# Fitting a nanobody to methylglyoxal synthase

This site on methylglyoxal synthase from Pseudomonadota posed a mixed chemical problem. Nonpolar side chains on helices and strands lay alongside charged residues and loops with polar backbone groups. A binder had to cover this surface while making up for the hydrogen bonds to water that it displaced.

Target sequence: MDVRMALVAHDAAKATMLSLASEYMDVLRTCRVCATRTTGKLLSERLALDVECLHSGPRGGDIQIAARIAGGLIDALIFLRDPLAAHPHQADVSALLRLSDLANVVCATNEATARVVLDALRCARTAGA

Starting nanobody: QVQLVESGGGPVEAGGSLRLSCAASGRISSTLDYAWFRQAPGKEREFLSVLKGIFGSTSIADSVKGRFTMSRDPAKITVYLQMNGLKPEDTAVYYCAASSRNLGYLGGIPEEWDDWGQGTQVTVSS

The predicted pose of the binder on its target:
Amino acid sequence: MDVRMALVAHDAAKATMLSLASEYMDVLRTCRVCATRTTGKLLSERLALDVECLHSGPRGGDIQIAARIAGGLIDALIFLRDPLAAHPHQADVSALLRLSDLANVVCATNEATARVVLDALRCARTAGA
Amino acid sequence: QVQLVESGGGPVEAGGSLRLSCAASGRISSTLDYAWFRQAPGKEREFLSVLKGIFGSTSIADSVKGRFTMSRDPAKITVYLQMNGLKPEDTAVYYCAASSRNLGYLGGIPEEWDDWGQGTQVTVSS
């Protein structure tokens, strides 16, 4: 079924996102995936994943995803970043996470949680539930 | 969009039980969320419960927690409201609603829901 999935990876976390998406391609192919521009290009070019690419983070991609969340158009979010890095778009990140909480989005902000979410989606798909 | 038909209402004595059904048809997806509301005469629609389509988890309003349970069938086209320990104050028209939008905490607001059934009357006598 078409779970509406948003993928965001900042900077060095893009390598982690690529590895994760590669391992869970069977799940991600069943989703309607959107991503910030550079994350989406990485996934589509390296893995041939069908991804709707939004703006890059610096050009407001995080806010585009936040707007979709506010409109109820996102079921799950995987958002990976380096917790030790400062980003010029901190306000955008804060808005995204607050709206994810308000919409009670299935949300992973680290790799361990992302694996739990993707495993759960894999099980739901195969169980026919 | 989604068509919803409630059934299973009717008269019941205080302390009794009823099971309401909501049959869905039309554009059904596995991520469609469902809710139950009720409206007593002269009152606003009251949120009772929500079932999230993505993993099937449910939330129940505090006012009926412990007495009401929401569930769905394996085919995900019918949802149920099991009502136990019914009281006269549970007398109302019960409505099923559905939304393809993930409403989160806004799901308690009736105006946010896209599709509604016609309602089924529950009347609890003492």

All structures and binding changes described here were computed predictions, with nothing measured in a laboratory. Residues are numbered sequentially along each chain, without an antibody numbering scheme.

Of the nanobody's three binding loops, CDR1 initially lay against the target's Met1, Val3 and Asp75. CDR2 set Ile54 and Phe55 on a nonpolar patch formed by target Val3, Val106, Ala120 and Leu121. CDR3 made hydrogen bonds to target Arg4 and to the backbone of Gly72, Ile74 and Leu102.

## The CDR3 backbone contacts and the nonpolar patch

The first step changed Asn102 to Phe and Leu103 to Ile in CDR3, and predicted binding was far weaker than for the starting design. Asn102 had bonded to the backbone of target Gly72 and Ile74, while Leu103 only grazed target Leu102 and Ala103. The variant could not be placed reliably. A phenyl ring cannot replace an amide's hydrogen bonds, which may explain the loss, although Ile103 could have contributed.

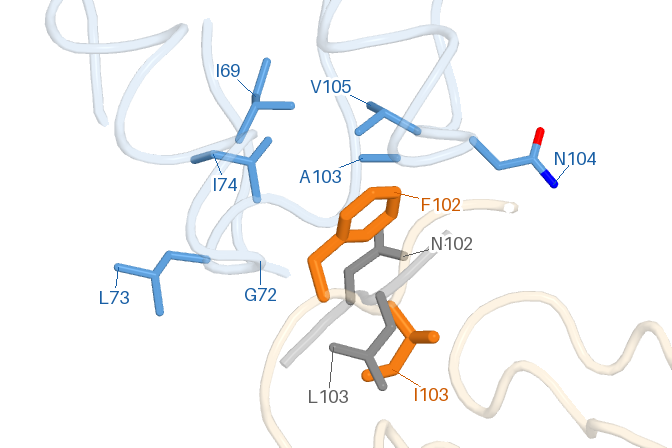
Asn102 to Phe and Leu103 to Ile, overlaid on the earlier pose near target Gly72, Ile74 and Ala103, with old side chains gray, new ones orange and target residues blue. Only one of the repeated predictions is pictured each time, with dashes for its possible hydrogen bonds; the discussion ignores those that don't recur across predictions.

Changing Ser29 to Arg in CDR1 and Ile54 to Trp in CDR2 gave a much poorer predicted binder. Ser29 had made no lasting contact, whereas Ile54 had rested on target Val3 and Leu121. No dependable pose emerged, so crowding of that patch by the large indole remained only a plausible cause.

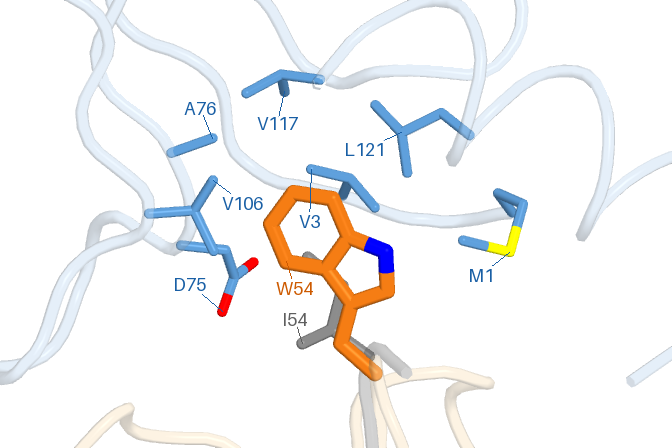
Ile54 to Trp among target Met1, Val3, Val106 and Leu121.

With Ser30 to Ala in CDR1 and Tyr105 to Asp in CDR3, the design scored far below the start. Ser30 had touched target Met1, and Tyr105 had lain against target Leu102 while their backbones shared a hydrogen bond. The new arrangement was uncertain, but a carboxylate would probably be costly to bury against leucine.

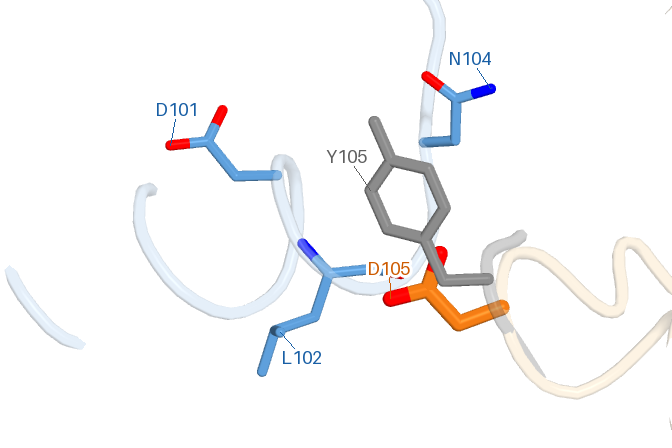
Tyr105 to Asp beside target Asp101, Leu102 and Asn104.

The next step paired Tyr105 to Pro with Ile109 to Leu, both in CDR3, and predicted binding was greatly reduced. No convincing complex formed in the prediction. Ile109 had no regular partner on the target, so suspicion fell on proline, which restricts the backbone, lacks an amide hydrogen and could have disrupted the bond to target Leu102.

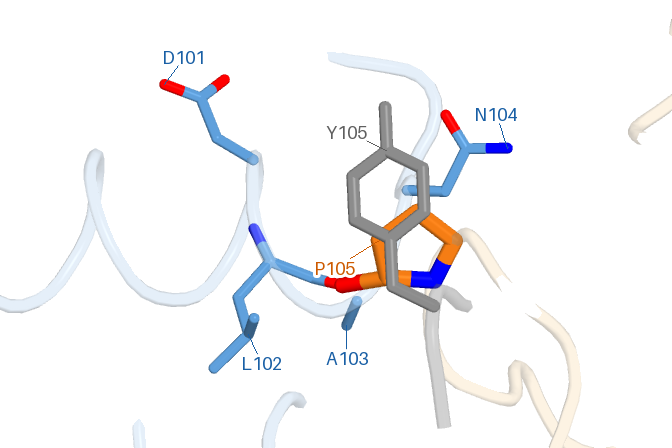
Tyr105 to Pro near target Leu102, Ala103 and Asn104.

Phe55 to Leu in CDR2, together with Tyr105 to His, left predicted binding essentially unchanged, and the starting design was retained. His105 preserved both the backbone bond and the packing with target Leu102. Leu55 still met target Ala120 and Leu121 but lost Val106, which binder Ile54 picked up. A smaller hydrophobe and another flat ring apparently did much the same work as the originals.

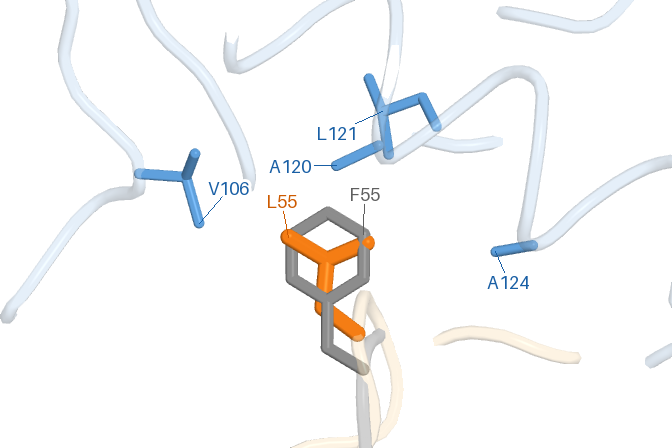
Phe55 to Leu with target Val106, Ala120, Leu121 and Ala124.

## The polar contacts at target Arg4 and Asn104

A design carrying Lys52 to Arg in CDR2 and Ser100 to Asp in CDR3 scored about level with the start and was set aside. Arg52 reached the backbone of target Asn104, where lysine had made no steady contact, and Ile54 added packing against target Val106, without evident benefit. Asp100 kept the hydrogen bond from its own backbone to target Arg4.

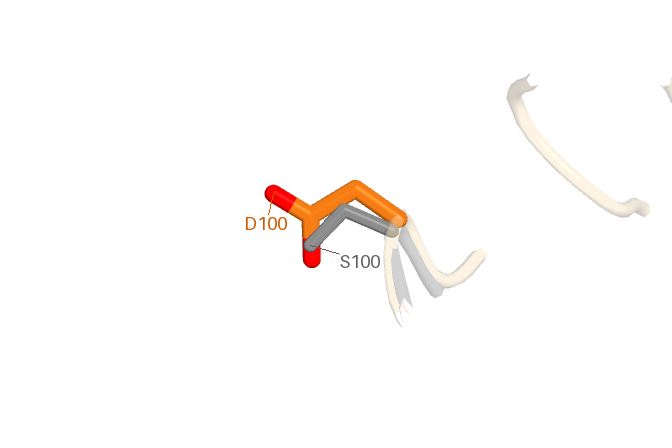
Ser100 to Asp, with no target residue close enough to be drawn.

Predicted binding was also about the same after Ser30 to Gln and Ser100 to Arg, so neither was kept. Gln30 only brushed target Met1 and Gly128, while Ile54 again gained target Val106. The bond to target Arg4 persisted with either charge at binder position 100, presumably because it needed only the binder's main chain.

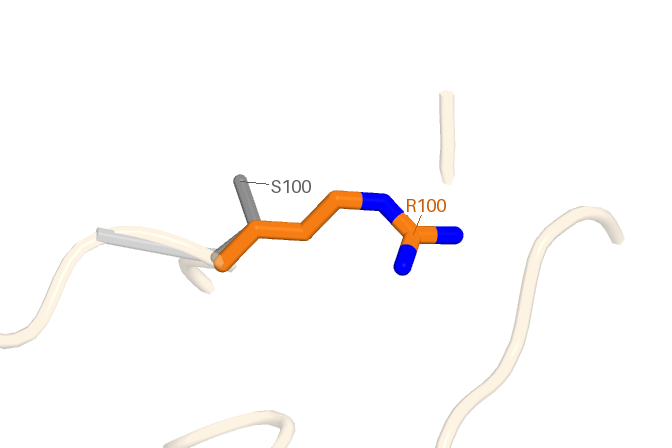
Ser100 to Arg, with no target residue near enough to show.

Lys52 to Gln and Ser57 to Asn, both in CDR2, improved predicted binding and produced the best design so far. Neither original residue had engaged the target consistently. Gln52 now bonded to the backbone of target Ala103 and Asn104 and to the Asn104 side chain, which suited an amide able to both donate and accept hydrogen bonds. Asn57 lightly touched target Asn104, Ile54 gained target Val106, and binder Leu106 settled against target Leu102. The contacts pointed toward glutamine, but neither change was tested alone.

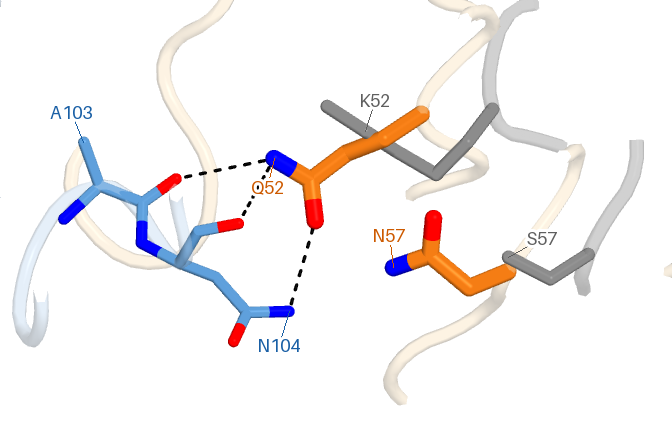
Lys52 to Gln and Ser57 to Asn beside target Ala103 and Asn104.

## The aromatic contacts and the loop flanks

On that new background, Phe55 to Thr and Tyr105 to Phe made a far poorer predicted binder. Phe105 held the backbone bond and packing with target Leu102, though not tyrosine's contact with Asn104. Thr55 merely skimmed target Val106, where phenylalanine had covered Val106, Ala120 and Leu121. Gln52 also lost its bonds to target Ala103 and the Asn104 side chain, and Leu106 left target Leu102. A small, polar residue on the nonpolar patch seemed the likelier cause.

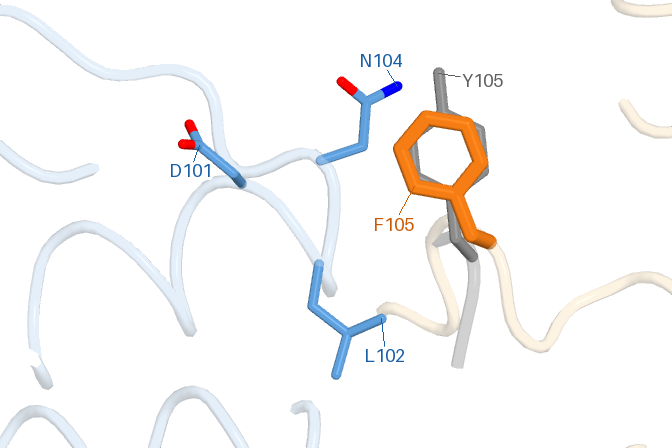
Tyr105 to Phe near target Asp101, Leu102 and Asn104.

Asp33 to Ser in CDR1 and Ile109 to Leu in CDR3 scored above the best design so far, and both were carried forward. Neither position contacted the target steadily before or after, so any effect was probably indirect. Ile54 gained target Met1 while losing Asp75 and Val106, Phe55 gained target Ala76, and Asn57 took over from Gln52 in bonding to the Asn104 backbone. Tolerance of Leu109 here also strengthened the earlier case against Pro105.

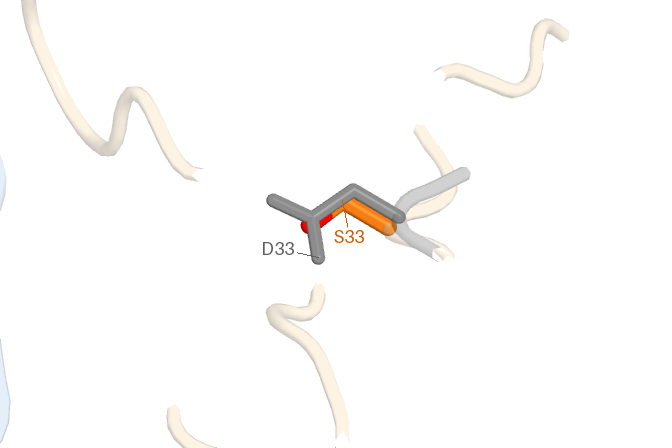
Asp33 to Ser, with no target residue within drawing distance.

## CDR3 along the target's Gly72 loop and beyond

Predicted binding became much weaker with Ser100 to Gly and Asn102 to Ser. The original residues had bonded to target Arg4 and to the backbone of Gly72 and Ile74, respectively, and the variant had no trustworthy pose. Glycine may have loosened the loop, or serine may have been too short to reach Ile74.

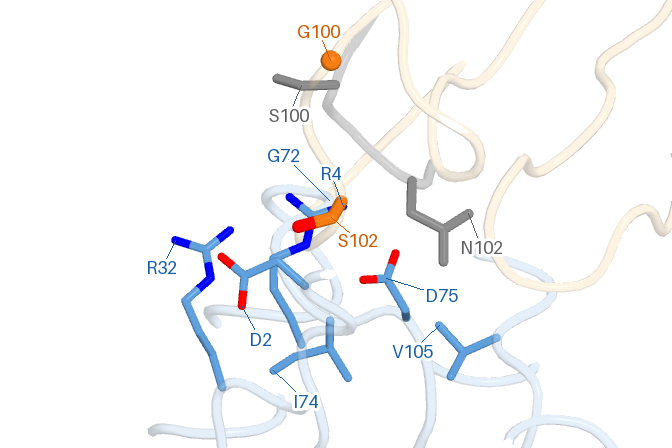
Ser100 to Gly and Asn102 to Ser, overlaid on the earlier pose near target Arg4, Gly72 and Ile74.

After Thr31 to Ile in CDR1 and Asn102 to Thr, the nanobody was expected to be a far weaker binder. Thr31 had only marginal contact with target Asp2, Val3 and Asp75, and the new complex was unresolved. Every replacement of Asn102 had accompanied a large loss, suggesting that its amide fitted the target loop closely, although each came with another change.

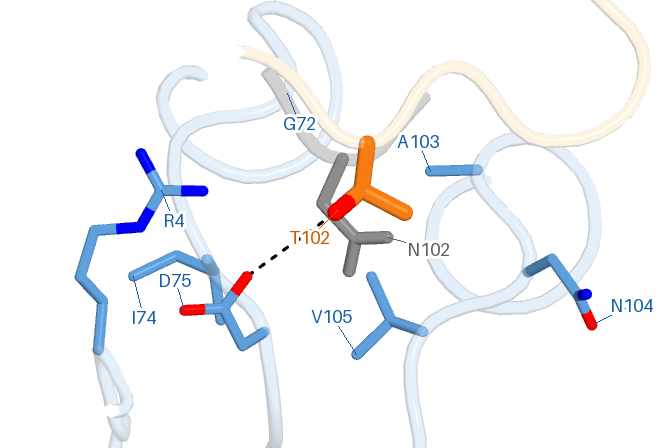
Asn102 to Thr near target Gly72, Ile74 and Asp75.

Gly108 to Asp and Glu112 to Asp, further along CDR3, gave stronger predicted binding, and this became the best design so far. Neither position had a stable target contact in either version, and the contacts did not explain the gain.

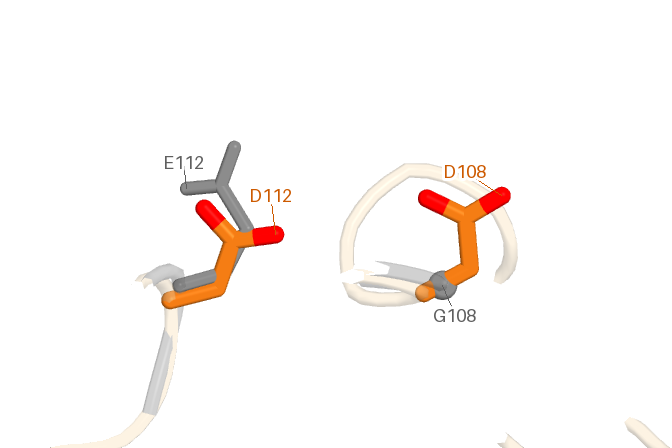
Gly108 to Asp and Glu112 to Asp, with no target residue close enough to appear.

## Where CDR2 and CDR3 meet at target Ala103

The step combining Gly104 to Asn and Leu106 to Val in CDR3 scored far below the best design so far. Gly104 had paired backbone to backbone with target Ala103, and Leu106 had nestled against target Ala70, Leu102 and Ala103. The variant's placement was uncertain. A side chain at position 104 may have obstructed that close approach, while valine may have lacked leucine's reach.

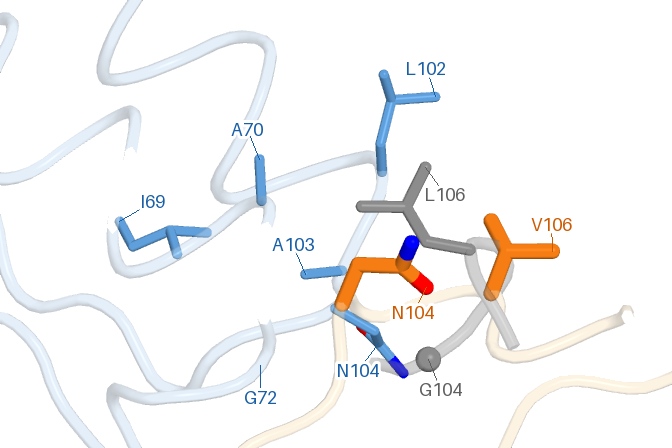
Gly104 to Asn and Leu106 to Val, overlaid on the earlier pose near target Ala70, Leu102 and Ala103.

Changing Gln52 to Lys and Leu106 to Arg sharply reduced predicted binding. Gln52 had bonded to the backbone of target Ala103, and Leu106 had covered the adjoining nonpolar surface. Positive charge could have been unwelcome at either spot, but there was no credible pose to examine.

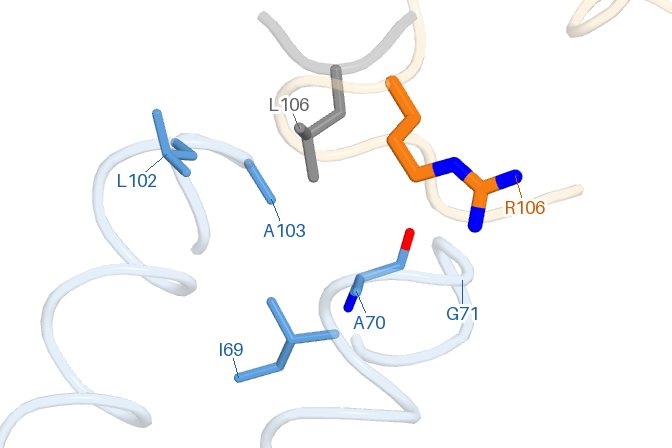
Leu106 to Arg, overlaid on the earlier pose near target Ala70, Leu102 and Ala103.

Ile54 to Glu with Leu106 to Tyr yielded a much poorer predicted binder. Glu54 retained target Val3 and Leu121 but lost Met1 and Ala124, while Tyr106 retained target Leu102 but lost Ala70 and Ala103. Both nonpolar surfaces were less well covered, probably because one received a charge and the other a poorly fitting ring.

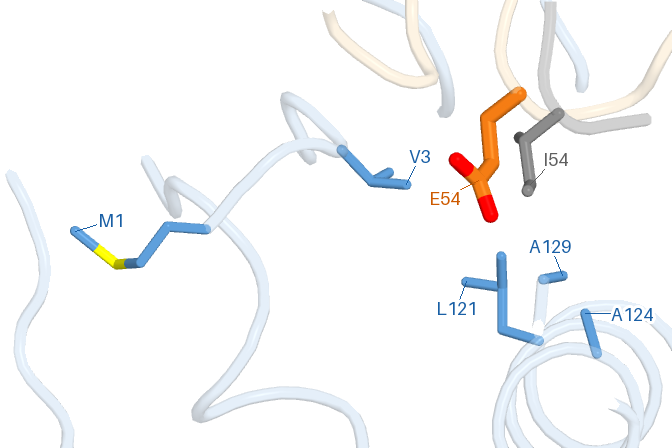
Ile54 to Glu among target Met1, Val3, Leu121 and Ala124.

With Gln52 to Lys and Asp112 to Leu, predicted binding was far weaker. Asp112 had no consistent target partner, and the variant could not be positioned with confidence. Losing glutamine's bond to target Ala103 would account for both lysine reversions, though an effect of Leu112 on CDR3 could not be excluded.

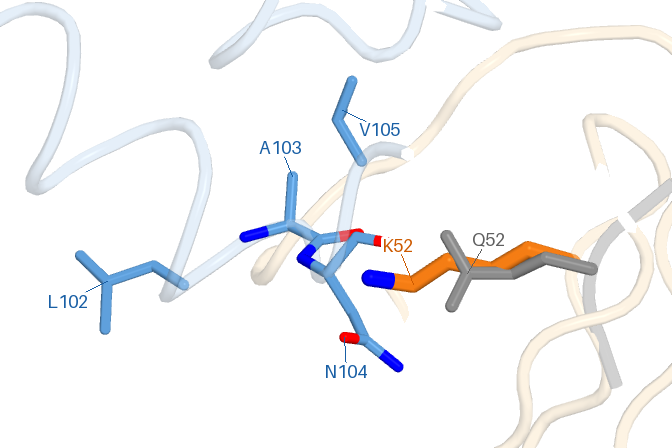
Gln52 to Lys, overlaid on the earlier pose near target Ala103 and Asn104.

## The interface as a whole

The best design overall carried Asp33 to Ser, Lys52 to Gln, Ser57 to Asn, Gly108 to Asp, Ile109 to Leu and Glu112 to Asp. It was expected to be a far stronger binder than the start, and its interface was modelled with confidence.

Final nanobody: QVQLVESGGGPVEAGGSLRLSCAASGRISSTLSYAWFRQAPGKEREFLSVLQGIFGNTSIADSVKGRFTMSRDPAKITVYLQMNGLKPEDTAVYYCAASSRNLGYLGDLPEDWDDWGQGTQVTVSS

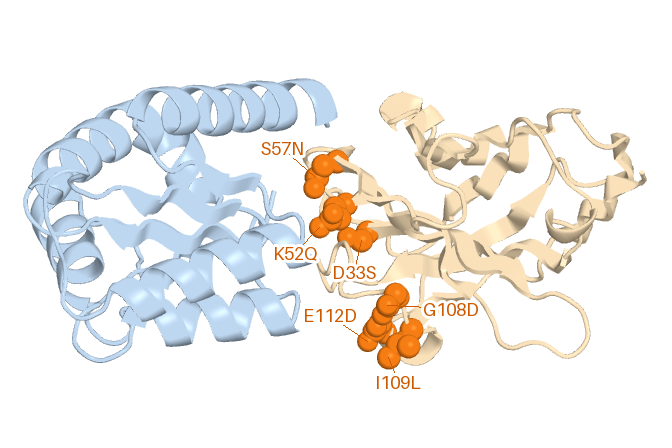
The final complex, with the target pale blue, the binder pale orange and side chains that differ from the start as orange spheres.

The predictions favored a binder that combined nonpolar packing with hydrogen bonds to the target's backbone. Binder Ile54 and Phe55 covered the patch around target Val3, Val106 and Leu121, with leucine tolerated at 55, while binder Leu106 suited target Ala70, Leu102 and Ala103. Neutral amides at binder positions 52, 57 and 102 met the backbone of target Ala103, Asn104 and Ile74. Glycine at binder position 104 and a flat ring such as tyrosine or histidine at 105 accompanied close backbone pairing, and position 100 accepted serine or either charge. Ser33, Asp108, Leu109 and Asp112 were favored in pairs, without direct contact.

Because changes always came in pairs, the cautions were inferences. The predictions argued against replacing binder Asn102, Gly104 or Leu106, and against lysine at 52, great bulk or negative charge at 54, a small polar residue at 55, and aspartate or proline at 105.